# Reading a nanobody interface with D-ribose pyranase, one mutation at a time

The starting design was a 117-residue nanobody that sat against several strands of bacterial D-ribose pyranase, along with neighbouring loops and a helix. Every structure and verdict on binding here came from computation, with nothing measured at the bench.

Target sequence: MKKDGILNTNLISEVAAIGHTQYLVIGDAGLPIPKGVNVLDISLTKGVPGFMQVLEAVNEELVSEAYILAEEIKEGNRELETQVHELLKEQPVTYVPHEEFKKLTEEAQVIVRTGETSSFANIILVAGVNF

Starting nanobody: QLQLVESGGGLVQAGGSLRLSCTASGSIHAMGWFRQGPGKEREFVAVIFSVGDMTYYVDSVKGRFTISRDNAKNTLYLQMNSLKSEDTAVYYCAAKLYARDDSYDYWGKGTRVTVSS

The predicted pose of the binder on its target:
């Protein structure tokens, strides 16, 4: 019997395993993956799955306390930035230059790679207290 | 090796204020405050992350408690205002050095806060 929400068993496992303060990254198809970082590549084709589809599904299952975006999203993908803010309006956000964003992903517990093709469609979710 | 030293606990009347401090050395991903009340399990209070100084609070203390950090001194603060008897607990400073760590690995010995009516 499948749960509602996330059907991908590997994604469910990663969300369930993530602990307080750990990073779960959701990235577009072009985000470089650092060596040695756990990656879950769920891309199927261009644009599939979309970034917001994955973020919405993860947000239903993961308690997050904060999130991080690249500063470049503000100019390079304002529509997506707006959607993220509306979804996560309760959590504090910080912006870092994209180069610093990539360095932070080296600390990620998991990077979920989507099929998203729009620019700077990447987020670091900072996990909250599970129990 | 990281050492966490709390201070600032004490006895205060309801409605009063206290400021807790925690000193640490070293590079830290996140620092936070936890508390354990009489007969209760230890609970999360507040956290501050090194990235962006982002903060998060348990609902019961929002608007009353403020977490902050002096990065030059590696000192974590918890300003506690409008204290209630429910806030009576031993308060612990905790640190996680890396985002990947499974748990907070470093804990102070705690400082007692007693709120009298």
């Amino acid at each position: 019997m499948k749960k509602d929400g996330i059907l991908n068993t590997n994604l469910i496992s990663e969300v369930a395993a993530i602990g307080h303060t750990q990073y779960l990254v959701i990235g577009d198809a072009g985000l470089p993956i650092p060596k040695g970082v756990n990656v879950l590549d769920i891309s199927l084709t261009k644009g599939v799955p979309g970034f917001m589809q994955v973020l919405e599904a993860v947000n239903e299952e993961l308690v997050s306390e904060a999130y991080i975006l690249a500063e470049e999203i503000k100019e390079g993908n304002r529509e997506l930035e707006t959607q993220v803010h509306e979804l996560l309006k309760e959590q504090p956000v910080t912006y870092v230059p994209h180069e610093e964003f990539k360095k932070l992903t080296e600390e990620a517990q998991v990077i979920v790679r989507t099929g998203e093709t729009s620019s700077f469609a990447n987020i670091i979710l900072v996990a909250g207290v599970n129990f | 090796q990281l050492q966490l030293v709390e201070s600032g606990g004490g006895l205060v009347q309801a409605g009063g204020s206290l400021r807790l401090s925690c000193t640490a050395s070293g590079s830290i991903h996140a620092m936070g405050w936890f508390r354990q009340g009489p007969g209760k399990e230890r609970e999360f209070v507040a956290v501050i992350f090194s990235v962006g100084d982002m903060t998060y609070y348990v609902d019961s203390v929002k608007g009353r408690f403020t977490i902050s950090r002096d990065n030059a001194k590696n000192t974590l603060y918890l300003q506690m205002n409008s204290l209630k008897s429910e806030d009576t607990a031993v308060y612990y400073c905790a640190a996680k050095l890396y985002a990947r760590d499974d748990s907070y690995d470093y804990w102070g010995k705690g400082t007692r806060v007693t709120v009298s009516s």

Residues are numbered sequentially along each chain, without an antibody numbering scheme. Much of the nanobody gathered around target His20, Thr21, Gln22 and Tyr23, where a loop ran into a strand. Binder His29 in CDR1, Phe49 in CDR2 and several CDR3 residues from Lys96 to Tyr104 all reached this segment. Alongside it, binder Val51 and Met54 covered a largely nonpolar patch around target Ile68. Each variant was made from the best design so far, the incumbent, and compared with it.

## Met54His

Binder Met54, which lay against target Ala66, Ile68 and Thr94, was changed to histidine. Predicted affinity fell, and the starting design stayed. The variant could not be placed reliably on the target, possibly because a polar imidazole was a poor match for this greasy strand surface.

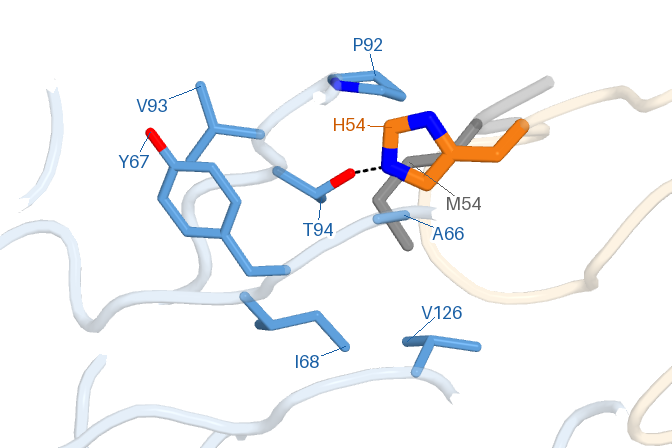
Met54His near target Ala66, Ile68 and Thr94, with the old side chain in gray, the new one in orange and target residues in blue. The close-ups each come from a single predicted structure, whose polar contacts are dashed; a bond that most other predictions lack is treated as absent in the text.

## Asp102Glu

In CDR3, Asp102 formed a hydrogen bond with target Gln22. Lengthening it to glutamate was predicted to be tolerated, with no clear gain, so aspartate was retained. Glu102 only grazed Gln22, which suggested that the original bond contributed little.

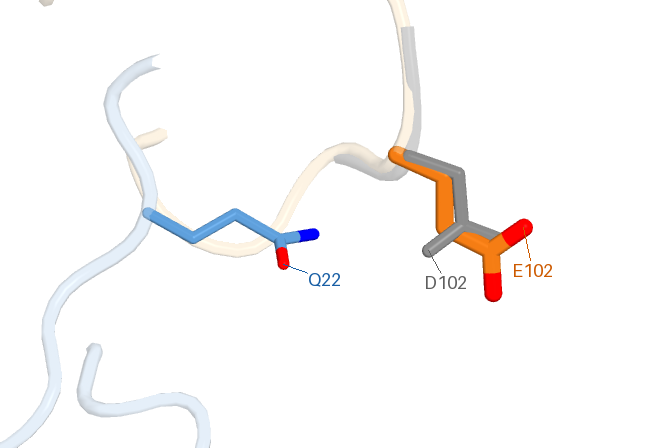
Asp102Glu beside target Gln22.

## Asp101His

The neighbouring binder residue, Asp101, used its backbone to hydrogen-bond to target Gln22. With histidine here, predicted affinity rose, and this variant became the incumbent.

His101 kept the same backbone bond, while binder Met54 picked up a contact with target Val93. The local contacts did not explain the gain. Removing a negative charge or shifting the loop's preferred shape may have helped.

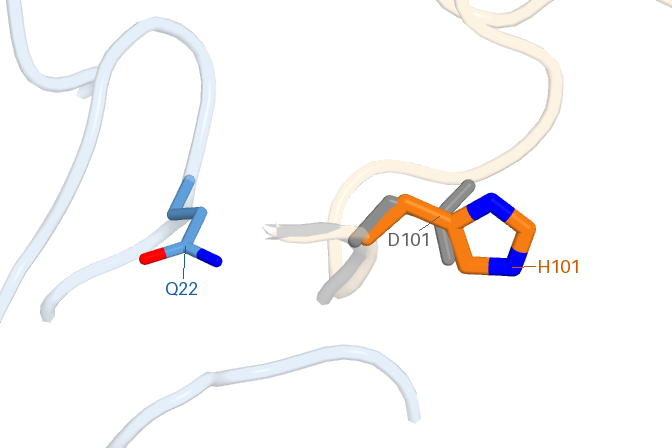
Asp101His beside target Gln22.

## Ala99Glu

Glutamate next replaced binder Ala99, whose methyl group rested on target Tyr23. The mutation was predicted to be severely damaging and was dropped. No convincing bound arrangement emerged. A long, charged side chain probably struggled to fit where alanine had tucked against the aromatic ring.

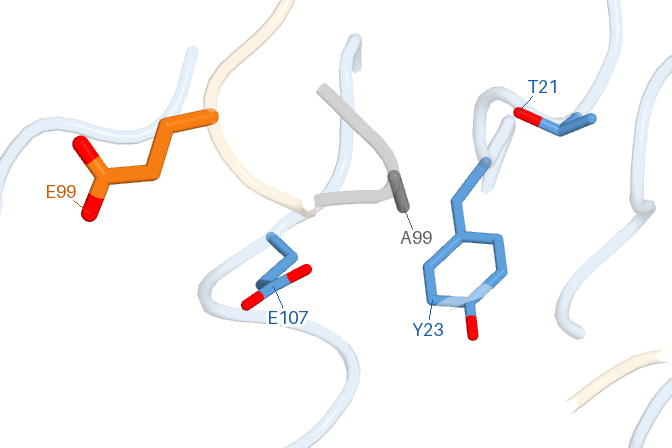
Ala99Glu laid onto the earlier design's pose, with target Thr21, Tyr23 and Glu107.

## Lys96Trp

Binder Lys96 hydrogen-bonded to the backbone of target His20 and to Thr21, and also leaned against Thr21. When it became tryptophan, predicted affinity fell steeply, so lysine stayed.

The variant's position on the target was uncertain. Lysine's flexible chain ends in an ammonium group that can donate several hydrogen bonds, and a rigid, bulky indole probably could not reproduce that geometry.

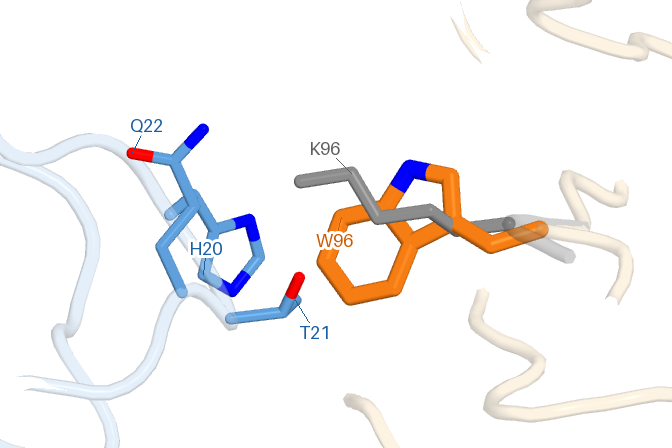
Lys96Trp superimposed on the earlier design's pose, with target His20, Thr21 and Gln22.

## Phe49Asn

In the incumbent, the ring of Phe49 touched target Thr21, Glu65 and Val126, bridging separate stretches of the target chain. Asparagine in its place was predicted to be highly damaging and was not kept. The model gave no dependable complex, and the likely problem was that a short amide could not cover the surface the ring had filled.

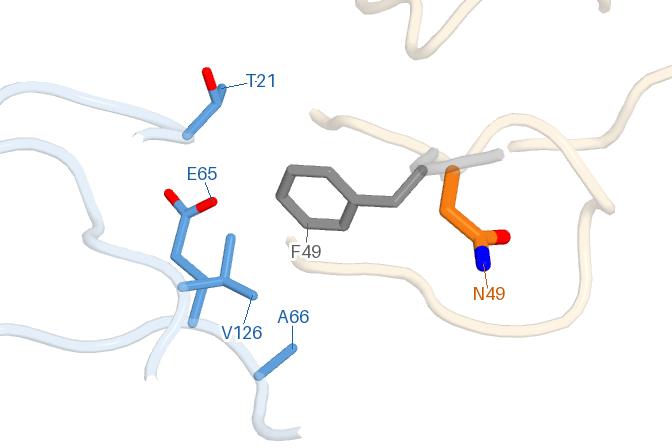
Phe49Asn laid onto the earlier design's pose, with target Thr21, Glu65, Ala66 and Val126.

## Arg100Ser

At this stage, binder Arg100 bonded through its backbone to target Gln22, lay against Glu107 and hydrogen-bonded to the backbone of Ala108. Shortening it to serine brought a large fall in predicted affinity, and the incumbent stood.

No trustworthy pose remained to inspect. Serine may have lacked the reach or positive charge that suited the acidic helix end at target Glu106 and Glu107.

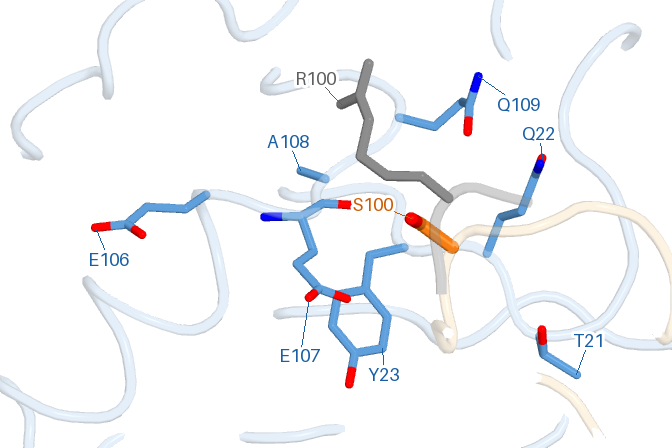
Arg100Ser overlaid on the earlier design's pose, near target Gln22, Glu106, Glu107 and Ala108.

## Ala99Asn

This variant put asparagine at binder Ala99, the small residue against target Tyr23. It was predicted to be strongly damaging and was discarded. Its placement was unreliable too. Since a neutral replacement had fared as poorly as an acidic one, extra bulk or polarity seemed a better explanation than charge alone.

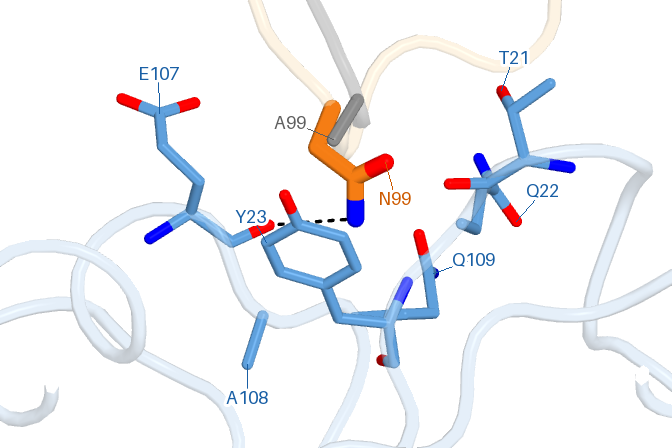
Ala99Asn among target Thr21, Gln22, Tyr23 and Glu107.

## Tyr104Gln

Near the end of CDR3, Tyr104 sat against target His20 and Thr21 and was mutated to glutamine. Predicted affinity fell sharply, leaving tyrosine in place. The variant had no well-defined binding mode. The broad ring may have both covered the target and braced CDR3 in a way that a flexible amide could not.

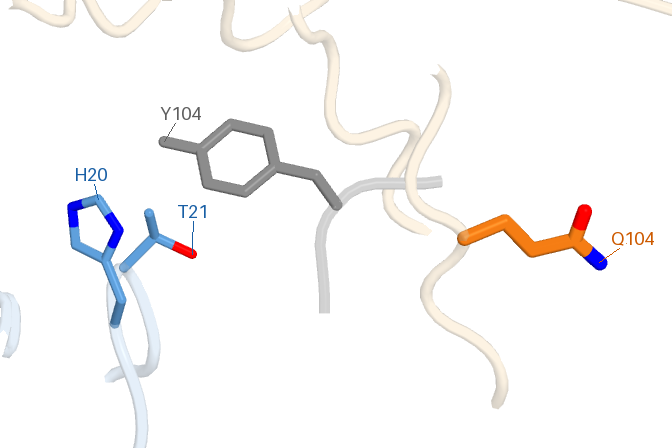
Tyr104Gln laid onto the earlier design's pose, beside target His20 and Thr21.

## Leu97Glu

Binder Leu97 made no consistent contact with the target. Exchanging it for glutamate left predicted affinity essentially unchanged, and the mutation was not carried forward. Glu97 also found no steady partner, which probably explained why such a different side chain was tolerated right next to Lys96.

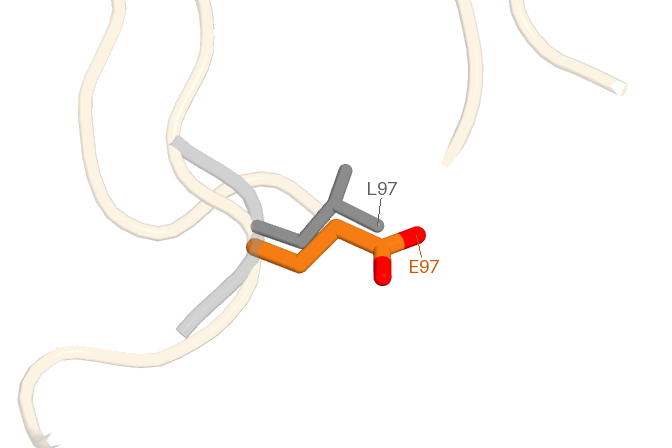
Leu97Glu, with no target residue near enough to be drawn.

## Met54Ile

The incumbent's Met54 spanned target Ala66, Ile68, Pro92, Val93 and Thr94. Isoleucine here was predicted to be damaging, so methionine was kept.

Ile54 still reached Ala66, Pro92 and Thr94 but lost Ile68 and Val93. Elsewhere, the bond from binder Arg100 to the backbone of target Ala108 disappeared. Being hydrophobic was apparently not enough, as the shorter, beta-branched side chain covered less of the patch.

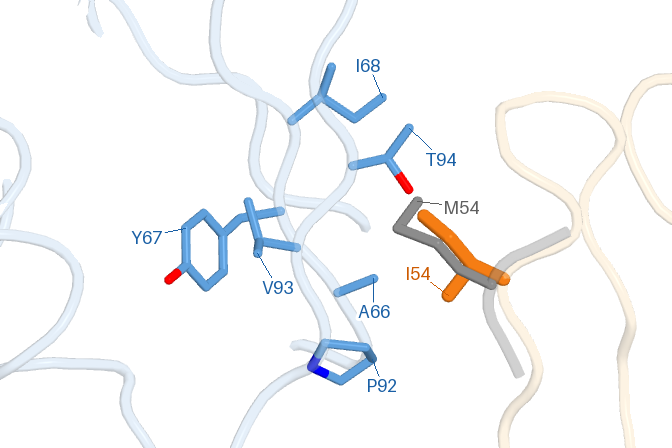
Met54Ile facing target Ala66, Ile68, Pro92, Val93 and Thr94.

## Phe49Tyr

Tyrosine added a hydroxyl to binder Phe49, the ring lying on target Thr21, Glu65 and Val126. The mutation was predicted to be advantageous and joined His101 in the new incumbent.

Tyr49 preserved those contacts and added a hydrogen bond to Glu65. The gain plausibly came from offering the carboxylate a donor while keeping the aromatic packing. Binder Arg100 lost its bond to target Ala108 here as well, so that loss alone was unlikely to explain the Met54Ile result.

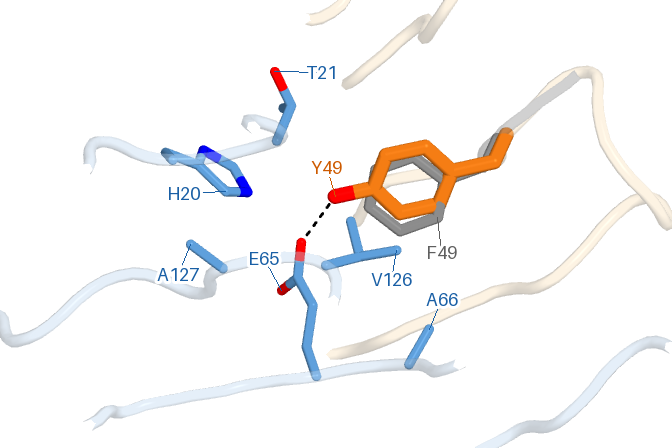
Phe49Tyr with target Thr21, Glu65 and Val126.

## Met54Phe

Phenylalanine was then substituted for binder Met54, which still touched target Ala66, Ile68, Pro92, Val93 and Thr94. Predicted affinity rose, and Phe54 was carried forward with Tyr49 and His101.

The ring reached the same target residues as methionine. Binder Arg100 gained a backbone-to-backbone hydrogen bond with target Glu107, while packing was lost between binder Phe44 and target Val129, binder Lys96 and target Thr21, and binder Tyr104 and target His20. A broad, nonpolar ring probably fitted the patch more snugly than flexible methionine, without histidine's polarity or isoleucine's limited reach.

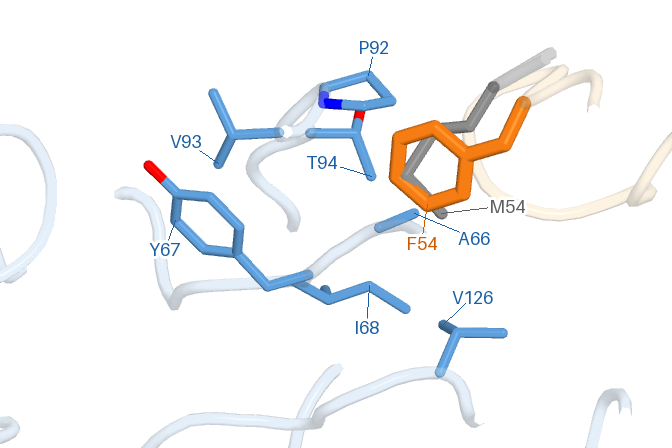
Met54Phe facing target Ala66, Ile68, Pro92, Val93 and Thr94.

## Tyr49Arg

Arginine took the place of binder Tyr49, which rested on target Thr21, Glu65 and Val126 and hydrogen-bonded to Glu65. The result was a steep fall in predicted affinity, and tyrosine stayed.

A salt bridge to Glu65 might have looked plausible, but no credible pose emerged. Together with the asparagine variant, this suggested that the site needed an aromatic ring first, with a polar bond as a useful addition.

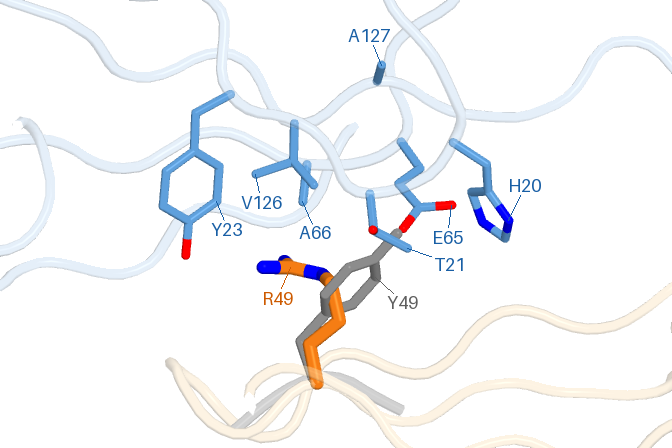
Tyr49Arg near target Thr21, Tyr23, Glu65 and Val126.

## Arg100Leu

By now, the steady contacts of binder Arg100 were hydrogen bonds from its backbone to target Gln22 and to the backbone of Glu107. A change to leucine was predicted to be very damaging and was rejected.

The complex could not be modelled with confidence. Backbone contacts did not explain this, since leucine could in principle make them too. Both serine and leucine removed a positive charge near the target's acidic helix end, so electrostatics or an effect on loop shape remained possible causes.

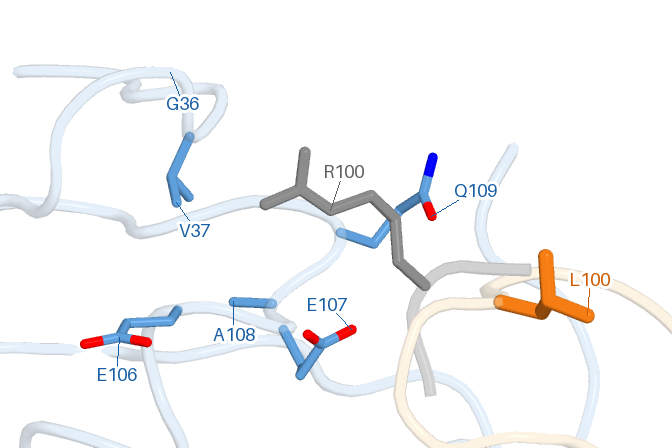
Arg100Leu superimposed on the earlier design's pose, near target Val37, Glu106, Glu107 and Ala108.

## His29Thr

In CDR1, His29 hydrogen-bonded to the backbone of target Thr21 and lay against Tyr23. With threonine there, predicted affinity fell a long way, and histidine was retained. The variant's docking was unresolved. Threonine can form hydrogen bonds, but it was probably too short to reach that backbone while also standing in for the ring.

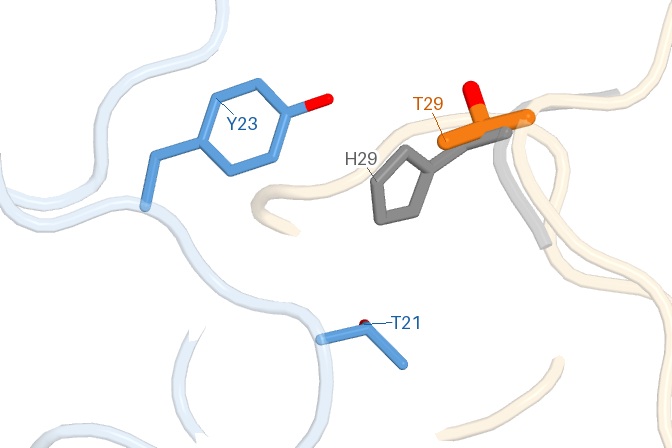
His29Thr beside target Thr21 and Tyr23.

## The resulting design

The best design overall carried Phe49Tyr, Met54Phe and Asp101His. Its predicted binding was far better than that of the starting nanobody, and its interface was modelled with confidence.

Final nanobody: QLQLVESGGGLVQAGGSLRLSCTASGSIHAMGWFRQGPGKEREFVAVIYSVGDFTYYVDSVKGRFTISRDNAKNTLYLQMNSLKSEDTAVYYCAAKLYARHDSYDYWGKGTRVTVSS

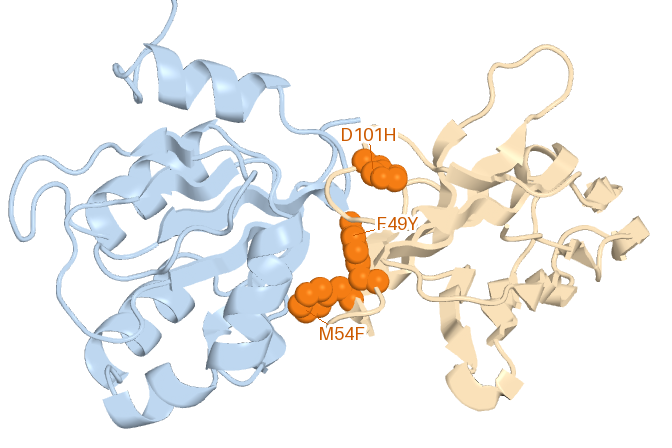
The whole final complex, with the target in pale blue, the binder in pale orange and the side chains from Phe49Tyr, Met54Phe and Asp101His as orange spheres.

## What this target wanted from a binder

The predictions favored a binder that held the target's His20 to Tyr23 segment with well-placed hydrogen bonds and covered the adjacent strands with aromatic rings. On the binder, that meant histidine at 29 and lysine at 96 to engage the target backbone, tyrosine at 49 to combine packing with a bond to target Glu65, and phenylalanine at 54 across the patch around target Ile68 and Val93.

In CDR3, they favored a small alanine at 99, arginine at 100, histidine over aspartate at 101, and tyrosine at 104, although that ring had no steady target contact in the final model. Binder positions 97 and 102 each accepted glutamate without a predicted benefit.

The changes to avoid, by these predictions, were removing the rings at binder positions 29, 49 or 104, putting a polar or beta-branched residue at 54, crowding 99 with a larger polar side chain, and giving up the long, basic side chains at 96 and 100.